Side-chain requirements for an antibody against the MI domain of CWC22

A methionine in a short loop between helices was the most distinctive residue of the site, with aromatic side chains from both antibody chains gathered around it in the starting model. It belonged to the target, the MI domain of the pre-mRNA-splicing factor CWC22 from Debaryomyces hansenii. Nothing described here was measured, and every structure and change in affinity was a computed prediction.

The target sequence was: NYQKTVYLTVMSSMSSDEAVHKLIKLNFKKSNEEKYKNNEILVDMIIKCCSQEKTYSKYYGVIGEKLCSMNKSWHTIFIDTFKKYYSTIHQFETNSLRNIGKFFGHLFASDKLAIERSWNVIR

The starting antibody Fv was: VH: QVQLVQSGAEVKKPGASVKVSCKASGYDFIVYNMNWVRQAPRQGLEWMGMIIVFDGETRYAQKFKDRVTMTRDTSTSTVYMELSSLRSEDTAVYYCARQEFSPSTFALDYWGQGTLVTVSS VL: DIVMTQTPLSLSVTPGQPASISCRSSESLEASDHPIRLYWYLHKPGQPPQLLIYLVSNRASGVPDRFSGSGSGTDFTLKISRVEAEDVGVYYCMQMSRYPFTFGGGTKVEIK

A model of the two together, with the target as the first chain:
Amino acid sequence: NYQKTVYLTVMSSMSSDEAVHKLIKLNFKKSNEEKYKNNEILVDMIIKCCSQEKTYSKYYGVIGEKLCSMNKSWHTIFIDTFKKYYSTIHQFETNSLRNIGKFFGHLFASDKLAIERSWNVIR
Amino acid sequence: QVQLVQSGAEVKKPGASVKVSCKASGYDFIVYNMNWVRQAPRQGLEWMGMIIVFDGETRYAQKFKDRVTMTRDTSTSTVYMELSSLRSEDTAVYYCARQEFSPSTFALDYWGQGTLVTVSS
Amino acid sequence: DIVMTQTPLSLSVTPGQPASISCRSSESLEASDHPIRLYWYLHKPGQPPQLLIYLVSNRASGVPDRFSGSGSGTDFTLKISRVEAEDVGVYYCMQMSRYPFTFGGGTKVEIK
């Protein structure tokens, strides 16, 4: 039900700033370990919301930018999540894949998310 | 089918309160926001405020902030708008309107039939 | 509050002729994180308002293609390429960019 709360928060917010503010507050009183686990789930839910849209909305990319800018732990979570989605790319329908690709493309283009040189070479 | 059915017309005296209901059906009630819009005789549409159905948070136009309360009852899929300290200029048709929650749309897509509130001495 | 100003206040149109309605906002409706939240509604007497155009230029379901919307920044336009008798009513623009959401003053469209 943390997942449902994240979903409803993202989908009901008027702006990316409002969404980020509310999302951060969900874990305000939690331990660092619990925050990290919950933030992994949170990032997955943001991408799920984005993937379910008929077309990509920059709303989601801006949420990602703001979270990535907050600290290294968010940046790490987004990178790990990108690698996870890339390794399971065959499980997604074409529309979802397009939206997920645009989401991460937005983040990389913004310079708020950077993949190490080793990843680019491995490809 | 999506339906928003509002309570019936009301006649009130100045200084009284009115509570208009809006019963939703045909969709997942908590996933959409609900707005209230009114129209006084020979006037335009005026947004009064909205309620975020899933958590109950509200946003009100400054003009109504001290007199309006919007609530919801998720067990009956019903939203309420209560307006207090009524004045003759509050005579209007009051509409509930569902807010599409998608960032790609965000429109007031379905409207209730309207509730006439008449304030007269 | 964002003030939405519509012109003209009324139009009297010969059936089959075009109509154009202007809506101007007191502040830019542009946002970095979402599309421009500018909407057009038609309000006929005895009916609730109905959505015509969402996000500046997208027609709502069931809206004929003679209706089109355009604009950016602070300046928006609704066009009806050929006005028909069923198009009579009061047209409102509405912004949902910032609280409080606000409507334009309305444009009454009548048949000559």

Residues were numbered sequentially along each chain, without an antibody numbering scheme. A script chose the swaps and applied them to the incumbent, the best design up to that point.

The first variant combined V to W at heavy-chain position 31, S to W at light-chain position 97 and F to L at light-chain position 101. The valine had grazed target L8 and the serine target M14, while the phenylalanine had rested against that methionine. Predicted affinity decreased sharply, and no reliable binding geometry emerged. Crowding by either tryptophan or loss of the phenyl ring could have been responsible.

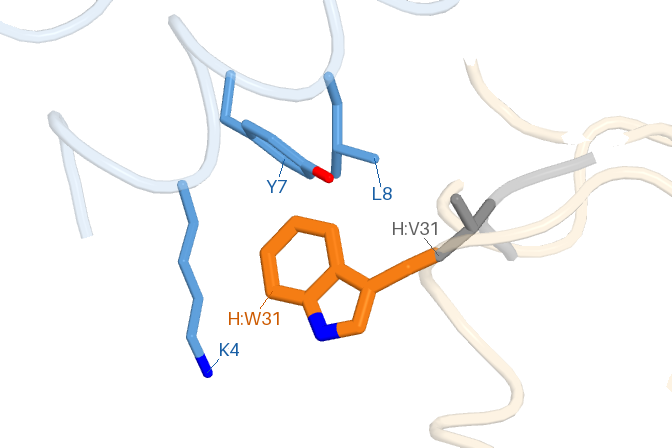
V to W at heavy-chain position 31, with the old side chain in gray, the new one in orange and target K4, Y7 and L8 in blue. Dashes in these pictures mark polar contacts in a single prediction; a bond that most other predictions lack is treated as absent in the text.

The swap of E to W at heavy-chain position 57, in CDR-H2, replaced a glutamate that formed a salt bridge with target K22. A large decrease in predicted affinity followed. The complex could not be modelled with confidence, perhaps because a bulky, neutral ring was a poor substitute for an acid beside the lysine.

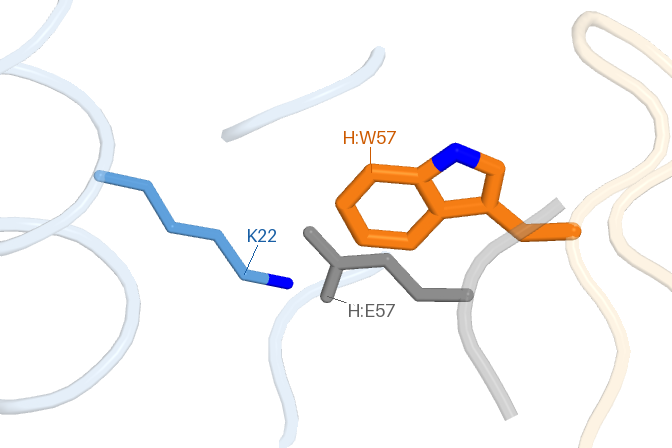
E to W at heavy-chain position 57, with target K22.

In the same loop, I to A at heavy-chain position 52 shortened a side chain that only just reached target S12 and K22. Predicted affinity was essentially unchanged, and the swap was not kept. The alanine made no lasting contact, which suggested that the isoleucine had contributed little.

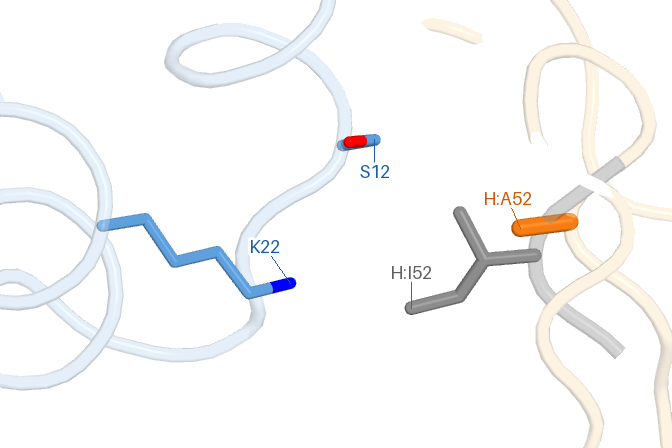
I to A at heavy-chain position 52, with target S12 and K22.

The next variant carried H to D at light-chain position 34, where the CDR-L1 histidine had brushed target M14 and K58. It matched the incumbent closely in predicted affinity and was set aside. The aspartate formed a hydrogen bond with target S57, but the cost of stripping water from a charged group may have cancelled the benefit.

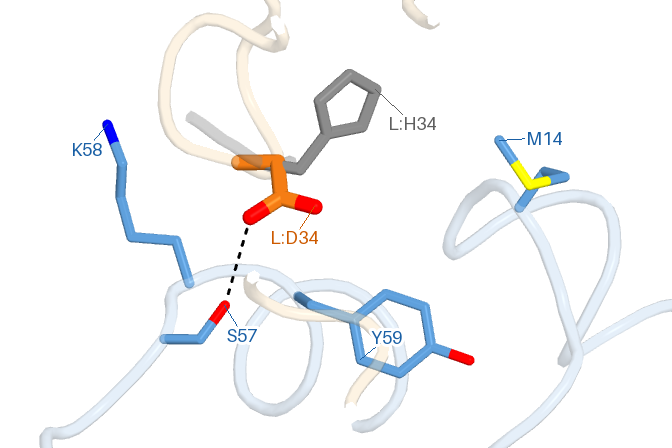
H to D at light-chain position 34, with target M14, S57, K58 and Y59.

Its neighbour was then changed, D to L at light-chain position 33. This aspartate had hydrogen-bonded to the side chain and backbone of target S16, lain against S16 and V62, and shared a backbone hydrogen bond with target Y59. Predicted affinity decreased steeply, leaving no dependable model of the complex. Leucine's side chain cannot accept hydrogen bonds, so the swap probably removed a polar anchor.

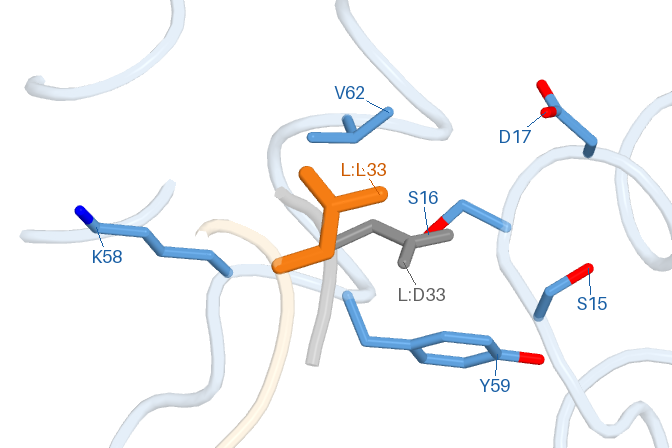
D to L at light-chain position 33, with target residues including S16, Y59 and V62.

Another variant joined I to M at heavy-chain position 30, F to V at heavy-chain position 54 and R to F at light-chain position 37. On the target, the isoleucine had skimmed K4 and L8, the phenylalanine had covered L8, T9 and S12, and the arginine had hydrogen-bonded to the M14 backbone. Together the swaps greatly decreased predicted affinity, and the antibody's placement became uncertain. Loss of the ring and loss of the hydrogen bond were both plausible causes, but neither was isolated.

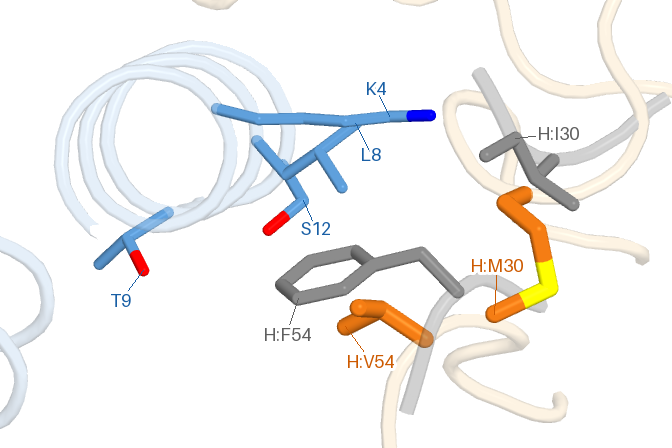
F to V at heavy-chain position 54 and I to M at heavy-chain position 30, with target K4, L8, T9 and S12.

In CDR-H3, P to V at heavy-chain position 103 replaced a proline seated against target M11 and Y59. Predicted affinity held steady, so the incumbent remained. Valine preserved those contacts and also reached target Y60, implying that another compact nonpolar residue could do the proline's job.

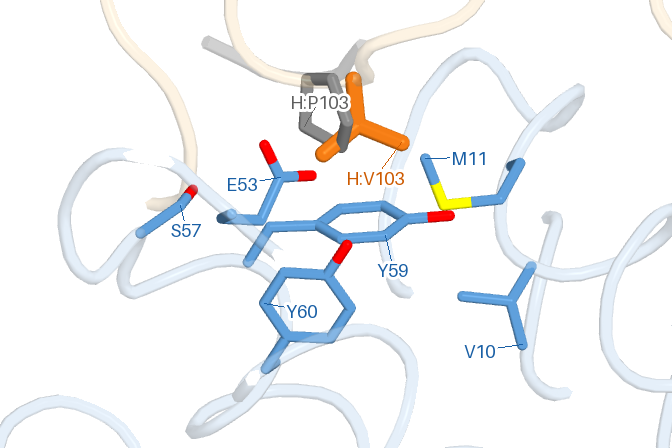
P to V at heavy-chain position 103, with target residues including M11, Y59 and Y60.

The swap of I to N at heavy-chain position 52 returned to the isoleucine at the fringe of target S12 and K22. There was no appreciable change in predicted affinity, and isoleucine stayed. The asparagine hydrogen-bonded to target S12, and heavy-chain D28 gained a salt bridge with target K4. These polar contacts may have done little more than replace interactions with water.

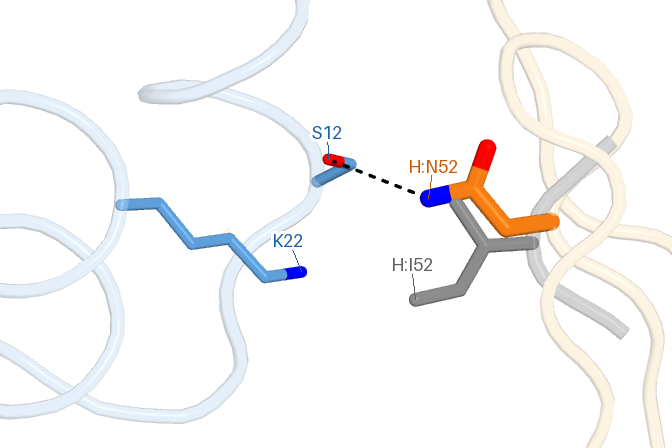
I to N at heavy-chain position 52, with target S12 and K22.

The proline lying against target M11 and Y59 was also revisited, with P to W at heavy-chain position 103. The decrease in predicted affinity was large, and no trustworthy bound arrangement was found. Because valine had been tolerated, the size of tryptophan was a likelier cause than the loss of proline's rigidity.

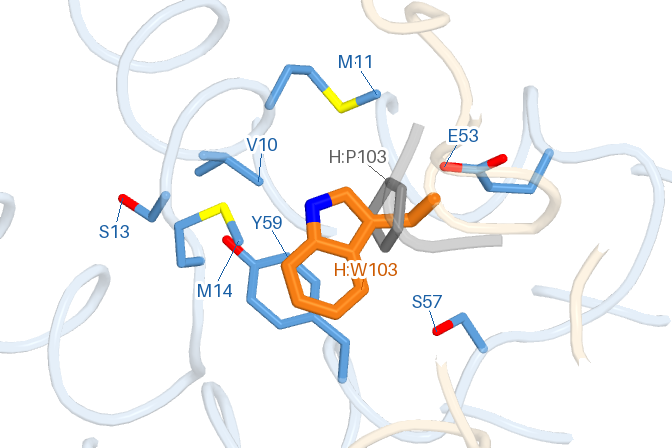
P to W at heavy-chain position 103, with target residues including M11, M14 and Y59.

With the starting design still the incumbent, S to R at heavy-chain position 102 replaced a serine that hydrogen-bonded to target E53. Predicted affinity increased, and this variant became the incumbent. The arginine lay against target M11 and showed no salt bridge with E53. Elsewhere, light-chain R37 settled against target M14 and heavy-chain F106 against target S13, while light-chain A31 lost its backbone hydrogen bond to target K58. The gain probably reflected closer packing, to which arginine's long hydrocarbon stem is suited.

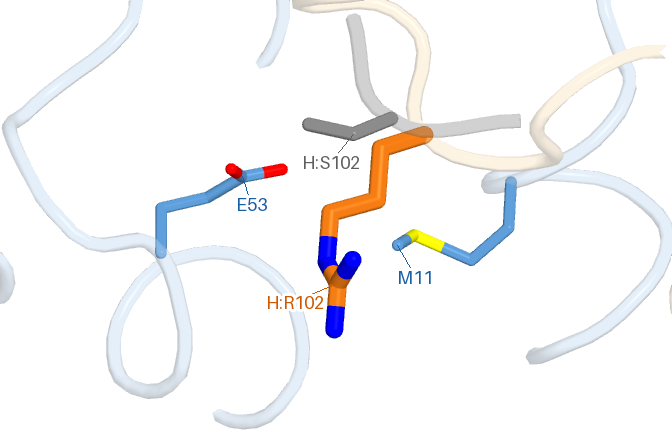
S to R at heavy-chain position 102, with target M11 and E53.

On that background, F to H at heavy-chain position 54 altered a ring that now rested on target L8 and T9. The result was an increase in predicted affinity, and the swap was carried forward. Histidine kept the L8 contact and hydrogen-bonded to target S12, although some packing by heavy-chain V31 and F106 was lost. A polar ring seemed to suit a helix face that presented a leucine beside a serine.

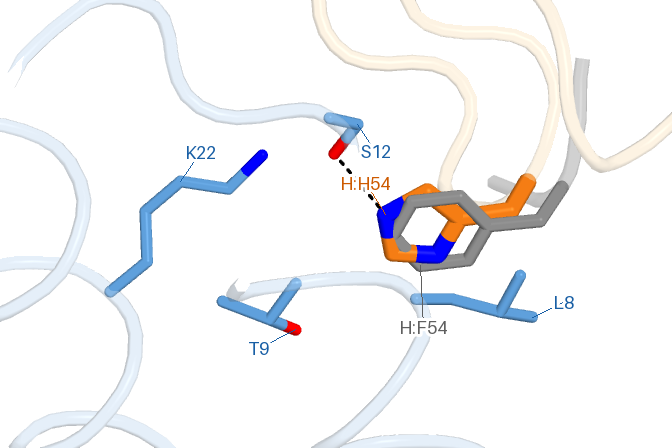
F to H at heavy-chain position 54, with target L8, T9, S12 and K22.

The following variant brought together E to P at heavy-chain position 100, T to G at heavy-chain position 105 and A to T at light-chain position 31. None of the old residues touched the target consistently in the incumbent. Predicted affinity increased slightly, and all three swaps were retained. The new residues likewise made no stable contact, but heavy-chain F101 and F106 both came to lie against target S12. Proline and glycine may have adjusted the shape of CDR-H3, though no single swap could be credited.

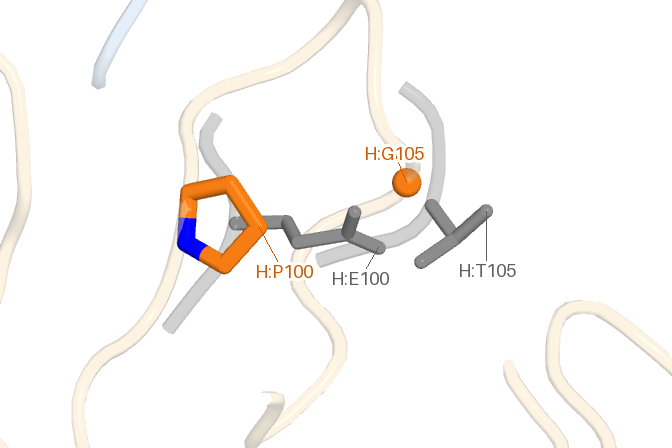
E to P at heavy-chain position 100 and T to G at heavy-chain position 105, with no target residue near enough to be drawn.

Next, F to L at heavy-chain position 101 exchanged the ring that met target M11 and S12 for a branched side chain. This left predicted affinity about level, and the incumbent stood. Leucine reached the same residues, so hydrophobic contact appeared to matter more here than aromaticity.

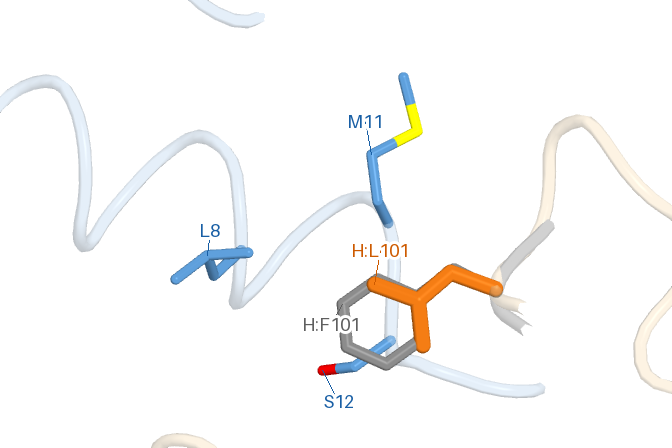
F to L at heavy-chain position 101, with target L8, M11 and S12.

A charge was introduced by I to K at heavy-chain position 52, where the isoleucine made glancing contact with target S12, E18 and K22. Predicted affinity scarcely moved, and the swap was dropped. The lysine hydrogen-bonded to the S12 backbone and formed a salt bridge with E18, but sat near the positive K22. Heavy-chain R59 meanwhile lost its own bridge to target E18, so one ion pair had apparently been traded for another.

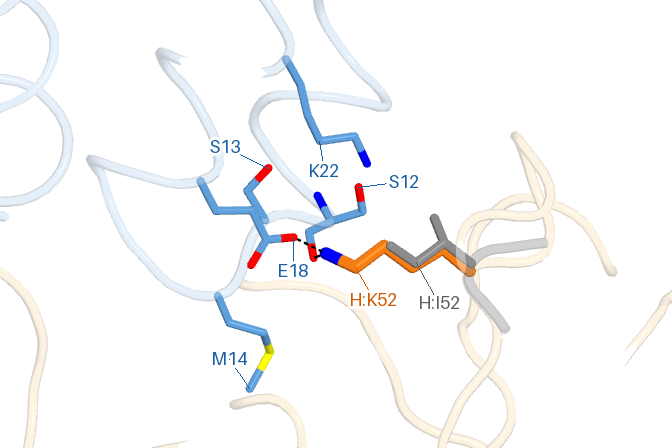
I to K at heavy-chain position 52, with target residues including S12, E18 and K22.

The swap of I to S at heavy-chain position 30 changed a CDR-H1 residue that lightly touched target K4 and L8. Variant and incumbent were comparable in predicted affinity, and the incumbent was kept. Serine made the same marginal contacts, consistent with a peripheral position.

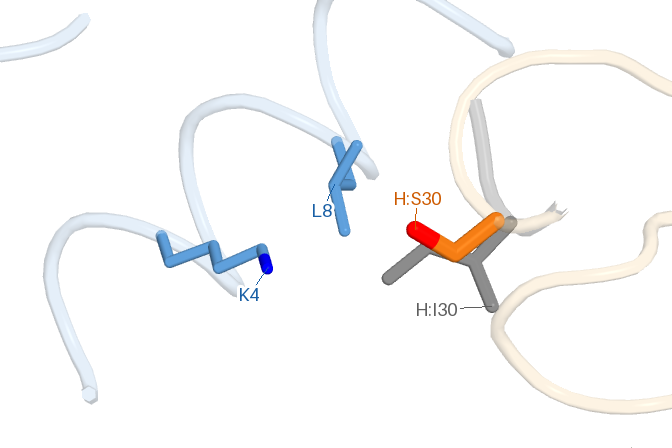
I to S at heavy-chain position 30, with target K4 and L8.

With D to N at heavy-chain position 55, an amide replaced an acid that formed a salt bridge with target K22 in the incumbent. Predicted affinity decreased, so the aspartate stayed. The asparagine had no persistent contact, and packing was lost between heavy-chain F106 and target S12 and between light-chain M96 and target M14. Since the two side chains are nearly the same size, the missing charge was the likely cause.

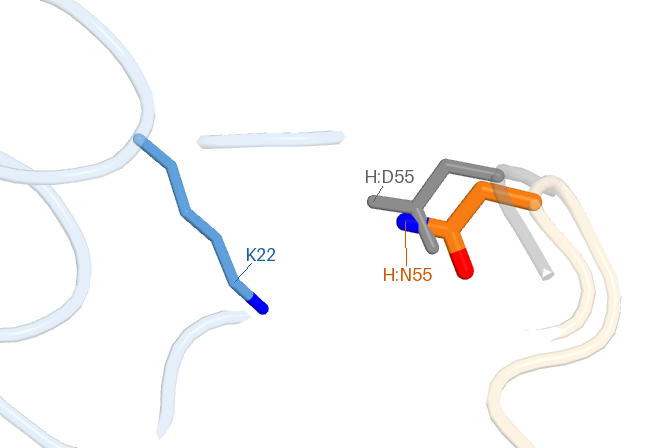
D to N at heavy-chain position 55, with target K22.

The best design overall carried heavy-chain H54, P100, R102 and G105 and light-chain T31. Its predicted affinity had increased greatly over the start, although its interface was modelled with only moderate confidence.

Its sequence was: VH: QVQLVQSGAEVKKPGASVKVSCKASGYDFIVYNMNWVRQAPRQGLEWMGMIIVHDGETRYAQKFKDRVTMTRDTSTSTVYMELSSLRSEDTAVYYCARQPFRPSGFALDYWGQGTLVTVSS VL: DIVMTQTPLSLSVTPGQPASISCRSSESLETSDHPIRLYWYLHKPGQPPQLLIYLVSNRASGVPDRFSGSGSGTDFTLKISRVEAEDVGVYYCMQMSRYPFTFGGGTKVEIK

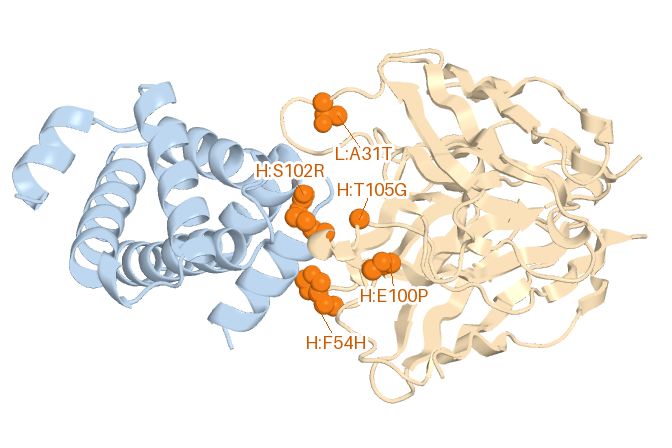
The whole final complex, with the target in pale blue, the antibody in pale orange and the side chains that differ from the start as orange spheres.

Taken together, the predictions favored close packing around the target's M11 and M14. Target M14 was enclosed by heavy-chain F106 and light-chain R37, M96 and F101, although none of these was varied alone. Target M11 was best served by a hydrophobic F or L at heavy-chain position 101, a compact P or V at 103 and arginine at 102, which in the final model also met target Y59 and hydrogen-bonded to the backbone of M11 and S13. Around this core, the models favored histidine at heavy-chain position 54 for target L8 and S12, an acid at heavy-chain position 55 for target K22, and aspartate at light-chain position 33 for target S16. Swaps at heavy-chain positions 30 and 52 and light-chain position 34 made little difference on their own, even when they added polar contacts. The predictions argued against tryptophan at heavy-chain positions 57 and 103, a nonpolar replacement for light-chain D33, and removal of the charge on heavy-chain D55.